Side-chain replacements in a minibinder against the UPF0251 protein KJ732_01605

The target was the UPF0251 protein KJ732_01605 from a Margulisiibacteriota bacterium. Its binding site combined an exposed strand edge with a neighboring helical surface, where hydrophobic side chains were bordered by arginines.

Target sequence: MTRAGGRMVRPRKSRYLSPYVRDHFFSPRGVPRTALQIADLKGDEVEAMRLCDREELEQVAAGRRMGISRPTVQRLLYSGRKKVVDALIEGKAIQITFPKYISFHQKRG

Starting minibinder, 71 residues: EERRRRGNYTIELRVERVSDDTLRLEIIVWDEDRPIFVQRVETSDEDELVRAAIDFVVEAYLFIFELEEEQ

Structure prediction before any mutation:
Amino acid sequence: MTRAGGRMVRPRKSRYLSPYVRDHFFSPRGVPRTALQIADLKGDEVEAMRLCDREELEQVAAGRRMGISRPTVQRLLYSGRKKVVDALIEGKAIQITFPKYISFHQKRG
Amino acid sequence: EERRRRGNYTIELRVERVSDDTLRLEIIVWDEDRPIFVQRVETSDEDELVRAAIDFVVEAYLFIFELEEEQ
């Protein structure tokens, strides 16, 4: 596995970062959260990105793992990546809603 | 099954140019107005920045997933 797990492995400029990490050194002023536009990220979009972008599977293999077609993987990747890029470039927030009642769905008739 | 608080978590990405050739990417996961997860990375390669952002979002999602499963 030697891939950099979920992070860039580039060393940061400051070698003594532990004191600054606790002080939220990431932003001098911060962008107000109440002004952020929001993109709703779905779990299947994340799973596609995990398999293809982080695990580097081909889309066909990712589709096989997810039980969906390759074109569906492609659509999920496009949508998920766009949300991440939009958040990165335009300062949008990504919202995740995680329903706790998933096991309740099997009552389908 | 009983009603539980559904997690409406916000993932915020922040980018700051810290020098001519270095960008800093920070990710913050908010539970309402409380920060519960923070990561940071610096890079001189914009393609690496996008890839790092995707990795951070995946990590944040998995963190939230584990948090909700522990409730």
């Amino acid at each position: 596995m030697t891939r950099a797990g979920g992070r860039m492995v580039r060393p940061r400029k400051s070698r003594y970062l532990s004191p600054y990490v606790r002080d939220h050194f990431f932003s001098p002023r911060g962008v107000p959260r109440t002004a952020l536009q929001i993109a709703d990220l779905k779990g299947d979009e994340v799973e596609a990105m995990r398999l293809c972008d982080r695990e580097e599977l081909e889309q066909v293999a990712a589709g096989r793992r997810m039980g969906i077609s390759r074109p569906t993987v492609q659509r999920l990747l496009y949508s998920g990546r766009k949300k991440v890029v939009d958040a990165l470039i335009e300062g949008k927030a990504i919202q995740i809603t995680f329903p706790k009642y998933i096991s309740f769905h099997q009552k389908r008739g | 099954e009983e009603r539980r608080r559904r997690g409406n978590y916000t993932i915020e990405l922040r980018v700051e140019r810290v020098s001519d050739d270095t960008l800093r990417l920070e990710i913050i996961v908010w539970d309402e107005d409380r920060p519960i997860f923070v990561q940071r990375v610096e890079t001189s390669d914009e393609d690496e920045l996008v890839r790092a952002a995707i990795d951070f979002v995946v990590e944040a999602y998995l963190f939230i997933f584990e948090l909700e499963e522990e409730q």

Every structure and outcome described here was computed, and none was measured. In the starting model, binder G7, Y9 and I11 formed backbone hydrogen bonds with target F98, I96 and I94, respectively, while the binder's helix lay against the target's helices. Each candidate was made from the working design, the best one up to that point. Below, residues belong to the binder unless marked as the target's.

The first candidate was V15->I/E26->Q/I54->A. V15, in the first strand, rested on target L88; E26, in the second, grazed target F25; and I54, in the helix, lay against target V84. The combination was predicted to impair binding severely and was discarded. No reliable placement on the target emerged. Shrinking I54 may have removed important hydrophobic packing, but the effects of the replacements could not be separated.

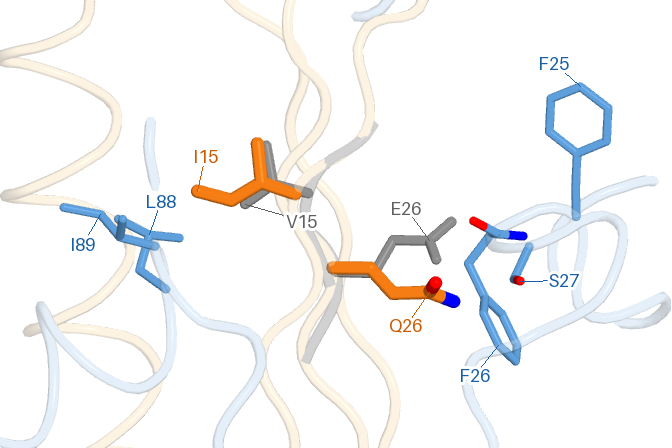
V15->I and E26->Q laid onto the earlier pose, with old side chains gray, new ones orange, and target residues, including F25 and L88, blue. These views use one predicted model apiece and draw its polar contacts as dashes; the text goes by what most predictions agree on, which may be fewer bonds.

Next came I11->R/L13->I/E59->Y. In the first strand, I11 contacted target I94 and I96, and L13 contacted target L88; in the helix, E59 formed a salt bridge with target R54. This set was expected to hurt greatly and was dropped. Again the complex could not be modelled with confidence. A charge among hydrophobic residues, altered branching at position 13 and removal of the salt bridge were all plausible causes.

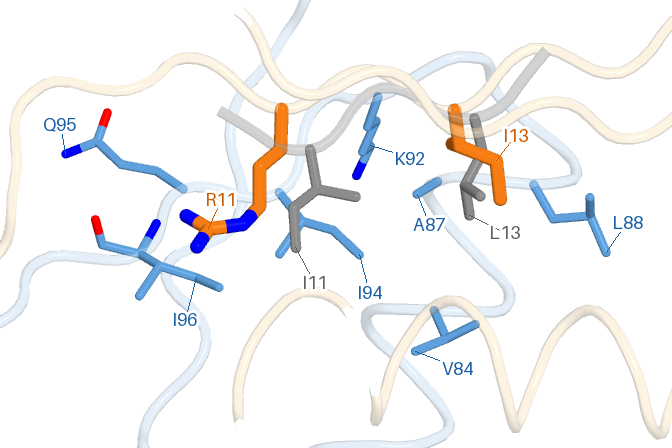
I11->R and L13->I laid onto the earlier pose, beside target L88, I94 and I96.

R24->K/L49->I/L62->N altered a second-strand residue without lasting target contact and two helix residues, L49 against target L88 and L62 against target R50. Predicted binding was about the same, so the working design stood. I49 and N62 only brushed those partners, and V15 left target L88, suggesting that these contacts were dispensable.

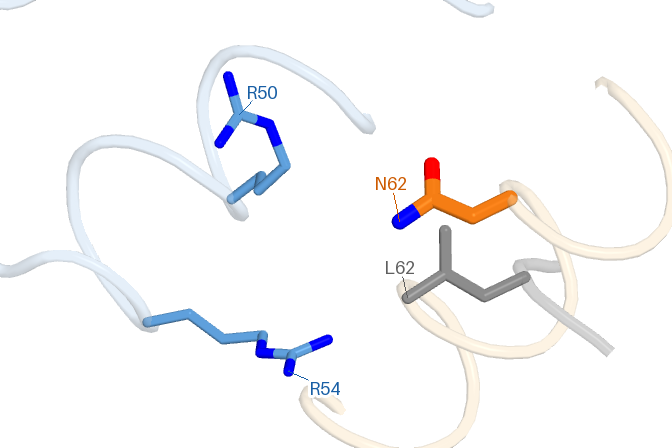
L62->N with target R50 and R54.

In R4->Q/E32->W/E69->Y, loop residue R4 had skimmed target K100 and Y101, loop residue E32 had a backbone hydrogen bond with target R33, and helix residue E69 had no consistent partner. The candidate was expected neither to help nor to hurt and was not kept. Q4 and Y69 made no steady contact, W32 scarcely reached target R33, and N8 lost its hydrogen bond to target T97. The lost polar contacts were apparently not essential.

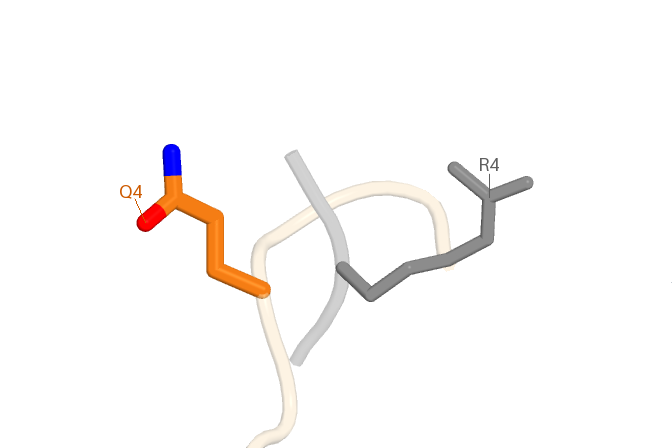
R4->Q, with the old binder laid onto the new pose and no target residue close enough to draw.

L13->Y changed only the first-strand leucine that sat against target L88. It was predicted to impair binding sharply and was rejected. The tyrosine met target A87 and I94, but the binder shifted, and helix residues A53, Y61 and F65 lost their contacts with target L88, G43 and F98, respectively. The larger ring probably could not fit without dislodging the helix.

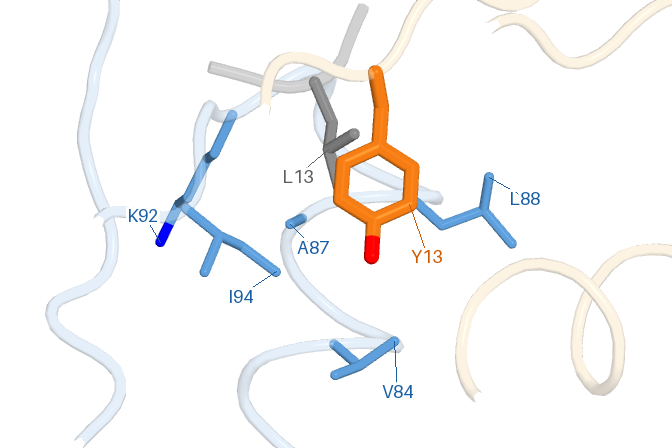
L13->Y among target A87, L88 and I94.

N8->Q lengthened, by one methylene, a first-strand side chain that was hydrogen-bonded to target T97. This replacement was predicted to improve binding, and the candidate became the working design. In an adjusted pose, Q8 retained that bond and also lay against target Q95. The extra reach likely let it cover more of the target's strand while still offering an amide.

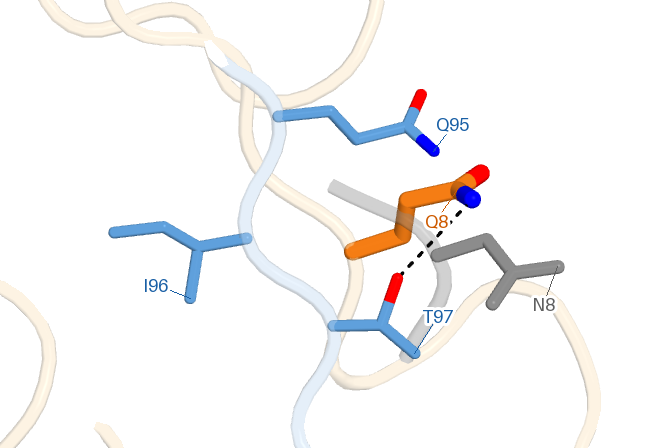
N8->Q beside target Q95, I96 and T97.

With Q8 in place, L13->Q substituted an amide for the leucine, which now touched target A87 and L88. It was expected to hurt badly, and leucine stayed. Q13 still contacted target L88 and hydrogen-bonded to the backbone of target V84. That bond presumably did not repay the cost of stripping water from a polar group in a hydrophobic patch.

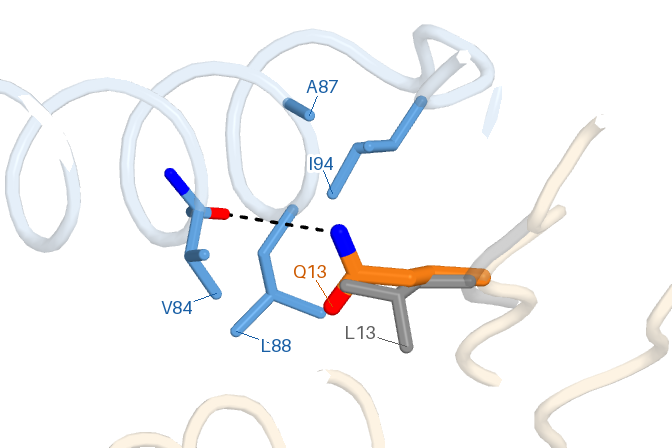
L13->Q near target V84, A87 and L88, with the old binder laid onto the new pose.

D20->P concerned a loop residue with no persistent target contact. Predicted binding was essentially unchanged, and the replacement was not adopted. Proline made no steady contact either, and any stiffening of the loop seemed to bring no benefit.

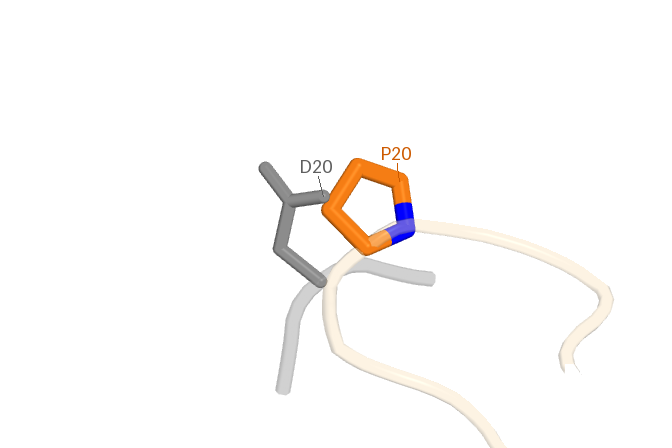
D20->P, with no target residue near enough to draw.

F65->R exchanged a helix ring resting on target F98 for a positive side chain. Little change in binding was predicted, so F65 remained. R65 formed a salt bridge with target E47 but also approached the like charge of target R50. Y61 gained a hydrogen bond to target E47, while Y9 lost its backbone pairing with target I96. Gains and losses may have cancelled.

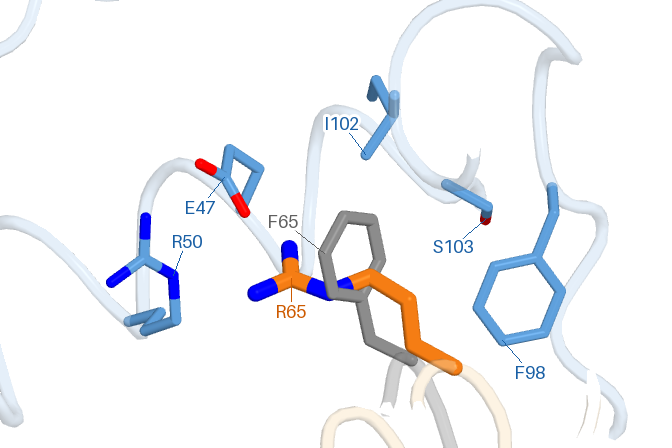
F65->R with target E47, R50 and F98.

Y61->L replaced a helix residue that contacted target G43, V46, I96 and F98. The change was predicted to impair binding greatly and was discarded. No dependable pose was found. Tyrosine had spanned a target helix and the target's strand, and the shorter leucine, lacking both ring and hydroxyl, probably could not bridge them.

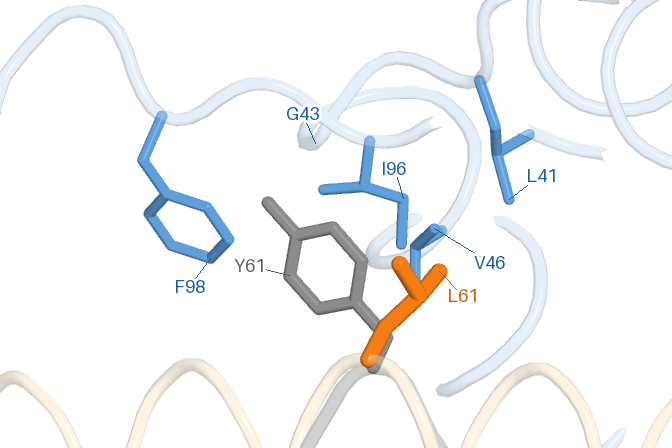
Y61->L laid onto the earlier pose, among target G43, V46, I96 and F98.

V15->L/W30->M/I64->V involved V15, now only grazing target L88; second-strand W30, against target P28 and R33; and helix residue I64, against target F98. Together they were expected to hurt, and none was retained. L15 settled onto target L88, but M30 and V64 lost steady contact, and E32 lost its bond to target R33. The packing surrendered by the smaller side chains may have outweighed the gain, although no replacement was tried alone.

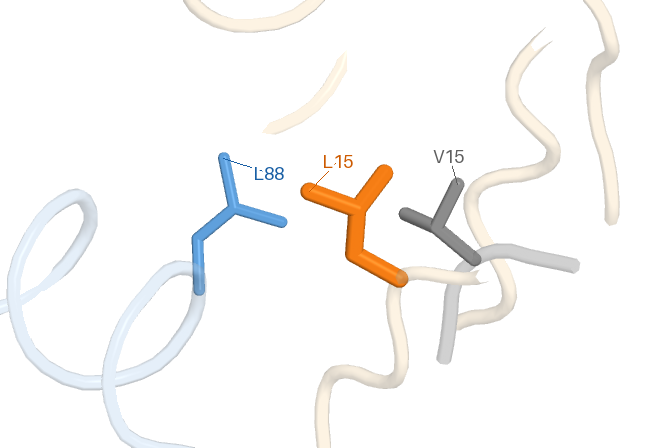
V15->L beside target L88.

R6->I placed a hydrophobic residue in the N-terminal loop, where arginine had no regular partner. It was predicted to impair binding and was set aside. I6 reached target F98, but the binder moved, separating Q8 from target Q95 and Y61 from target G43, and breaking the backbone pairing of Y9 with target I96. The same losses had been tolerated with F65->R, so the new contact here perhaps offered less compensation.

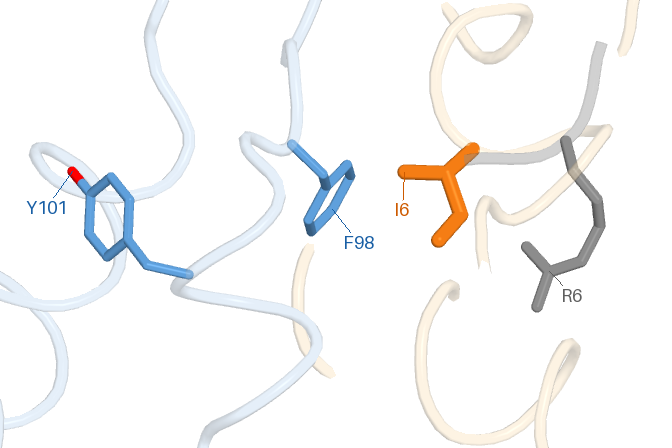
R6->I with target F98 and Y101.

In E2->D/I11->A/E12->Y, loop residue E2 had brushed target I102 and F104, I11 had lain against target I94 and I96, and its strand neighbor E12 had touched target L36. The candidate was expected to hurt and was not carried forward. The strand pairing slipped by two residues: A11 now bonded to target I96, Y9 to target F98, and G7 to target K100. Y12 hydrogen-bonded to target Q95. Either losing the isoleucine or adding the tyrosine could have encouraged this apparently poorer alignment.

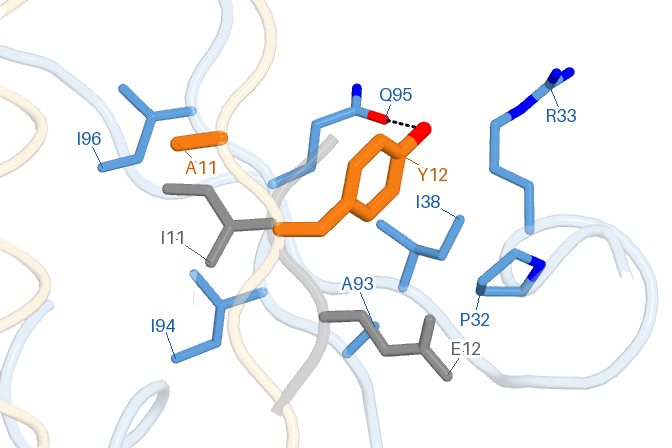
I11->A and E12->Y near target I94, Q95 and I96.

R3->W/R4->S/V38->H changed two loop arginines, of which only R3 lightly touched target I102, and third-strand V38, which contacted target F25. Binding was predicted to stay about level, leaving the working design in place. None of the new side chains held a target contact, but in the shifted pose L23 met target F26 and D33 formed a salt bridge with target R33, possibly offsetting the loss.

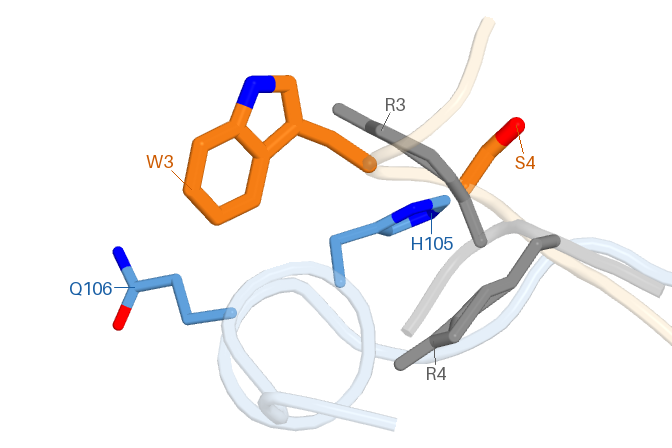
R3->W and R4->S near target H105 and Q106, with the old binder laid onto the new pose.

R14->L/D33->N/F37->Q combined two strand positions lacking stable contacts with loop residue D33, just within reach of target R33. No appreciable effect on binding was expected, and the set was passed over. L14 lay against target P28, and N33 hydrogen-bonded to target R33. The contacts did not explain why these additions brought no gain.

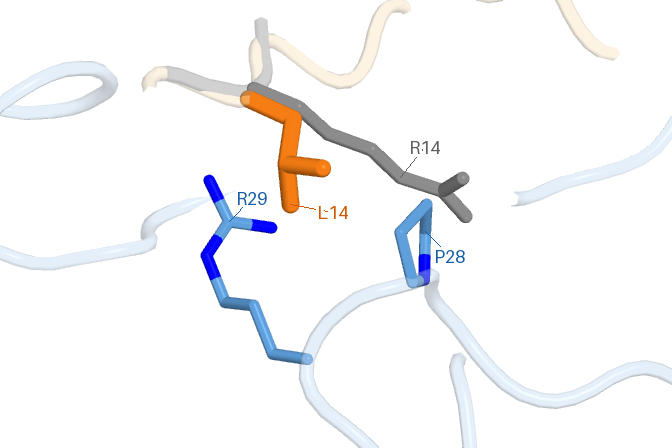
R14->L near target P28 and R29, with the old binder laid onto the new pose.

T10->L/V58->I/E59->D affected both the first strand and the helix. T10 had skimmed target A93, I94 and Q95, V58 had rested on target R50 and R54, and E59 had a salt bridge with target R54. The combination was predicted to improve binding and became the working design. L10 packed against target I38 and Q95, I58 additionally reached target M49, and D59 kept the salt bridge. Fuller hydrophobic packing with the charge preserved was a likely reason, though no single replacement could be credited.

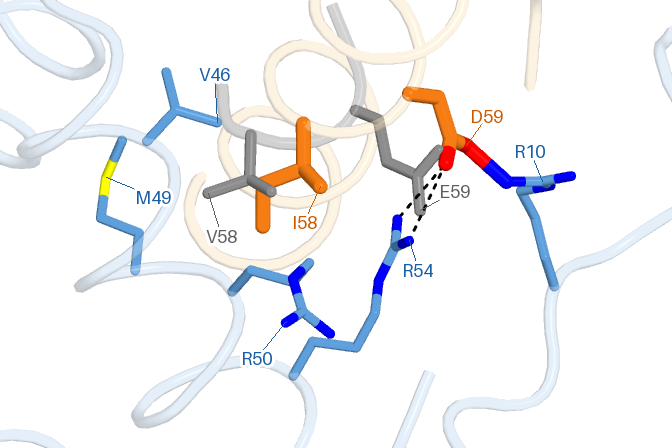
V58->I and E59->D with target M49, R50 and R54.

On that background, L13->Q/D20->P/F37->H replaced the leucine against target A87 and L88, along with a loop residue and a third-strand residue that lacked steady contacts. It was predicted to impair binding and was rejected. Q13 kept contact only with target L88, and G7 and Y9 lost their backbone pairing with target F98 and I96. The earlier single replacements pointed to glutamine rather than proline as the cause, while the role of H37 remained unknown.

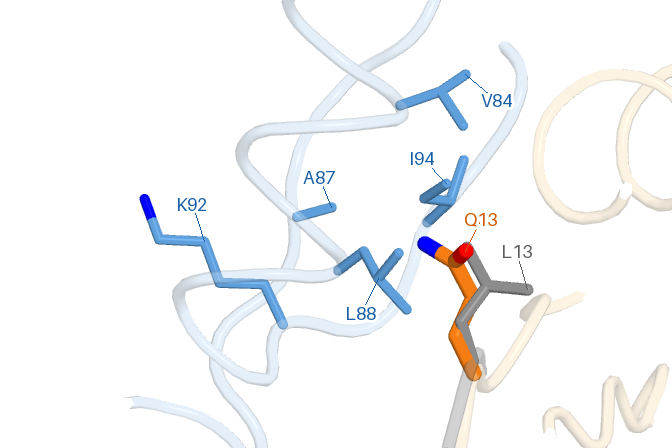
L13->Q among target A87, L88 and I94, with the old binder laid onto the new pose.

The best design overall carried N8->Q/T10->L/V58->I/E59->D. Its interface was modelled with confidence, and it was predicted to bind far better than the starting design.

Final sequence: EERRRRGQYLIELRVERVSDDTLRLEIIVWDEDRPIFVQRVETSDEDELVRAAIDFVIDAYLFIFELEEEQ

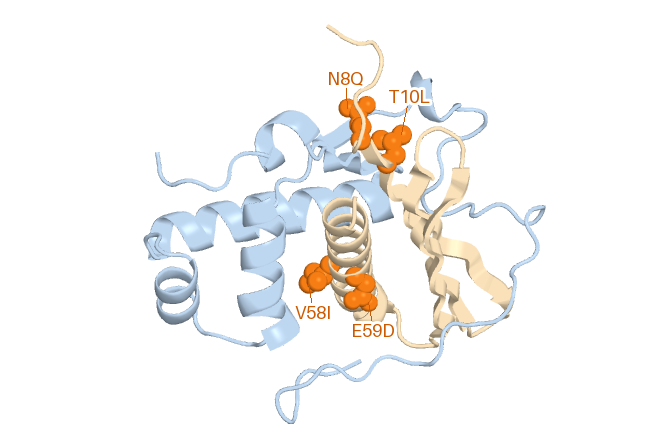
The whole final complex, with the target pale blue, the binder pale orange and the side chains that differ from the start as orange spheres.

The predictions favored a binder that paired its backbone at positions 7, 9 and 11 with target F98, I96 and I94 and covered the adjoining hydrophobic surface. The clearest side-chain preferences were leucine at 13, against target A87 and L88, and tyrosine at 61, between the target's helix and strand. Glutamine was preferred to asparagine at 8. Larger aliphatic residues at 10 and 58, with an aspartate at 59 facing target R54, were favored as a group. Evidence for keeping bulky hydrophobic residues at 11, 30, 54 and 64 was weaker, coming only from combined replacements. The predictions disfavored a polar or oversized residue at 13, a smaller aliphatic one at 61, isoleucine at 6, and changes that slid the paired strand out of register.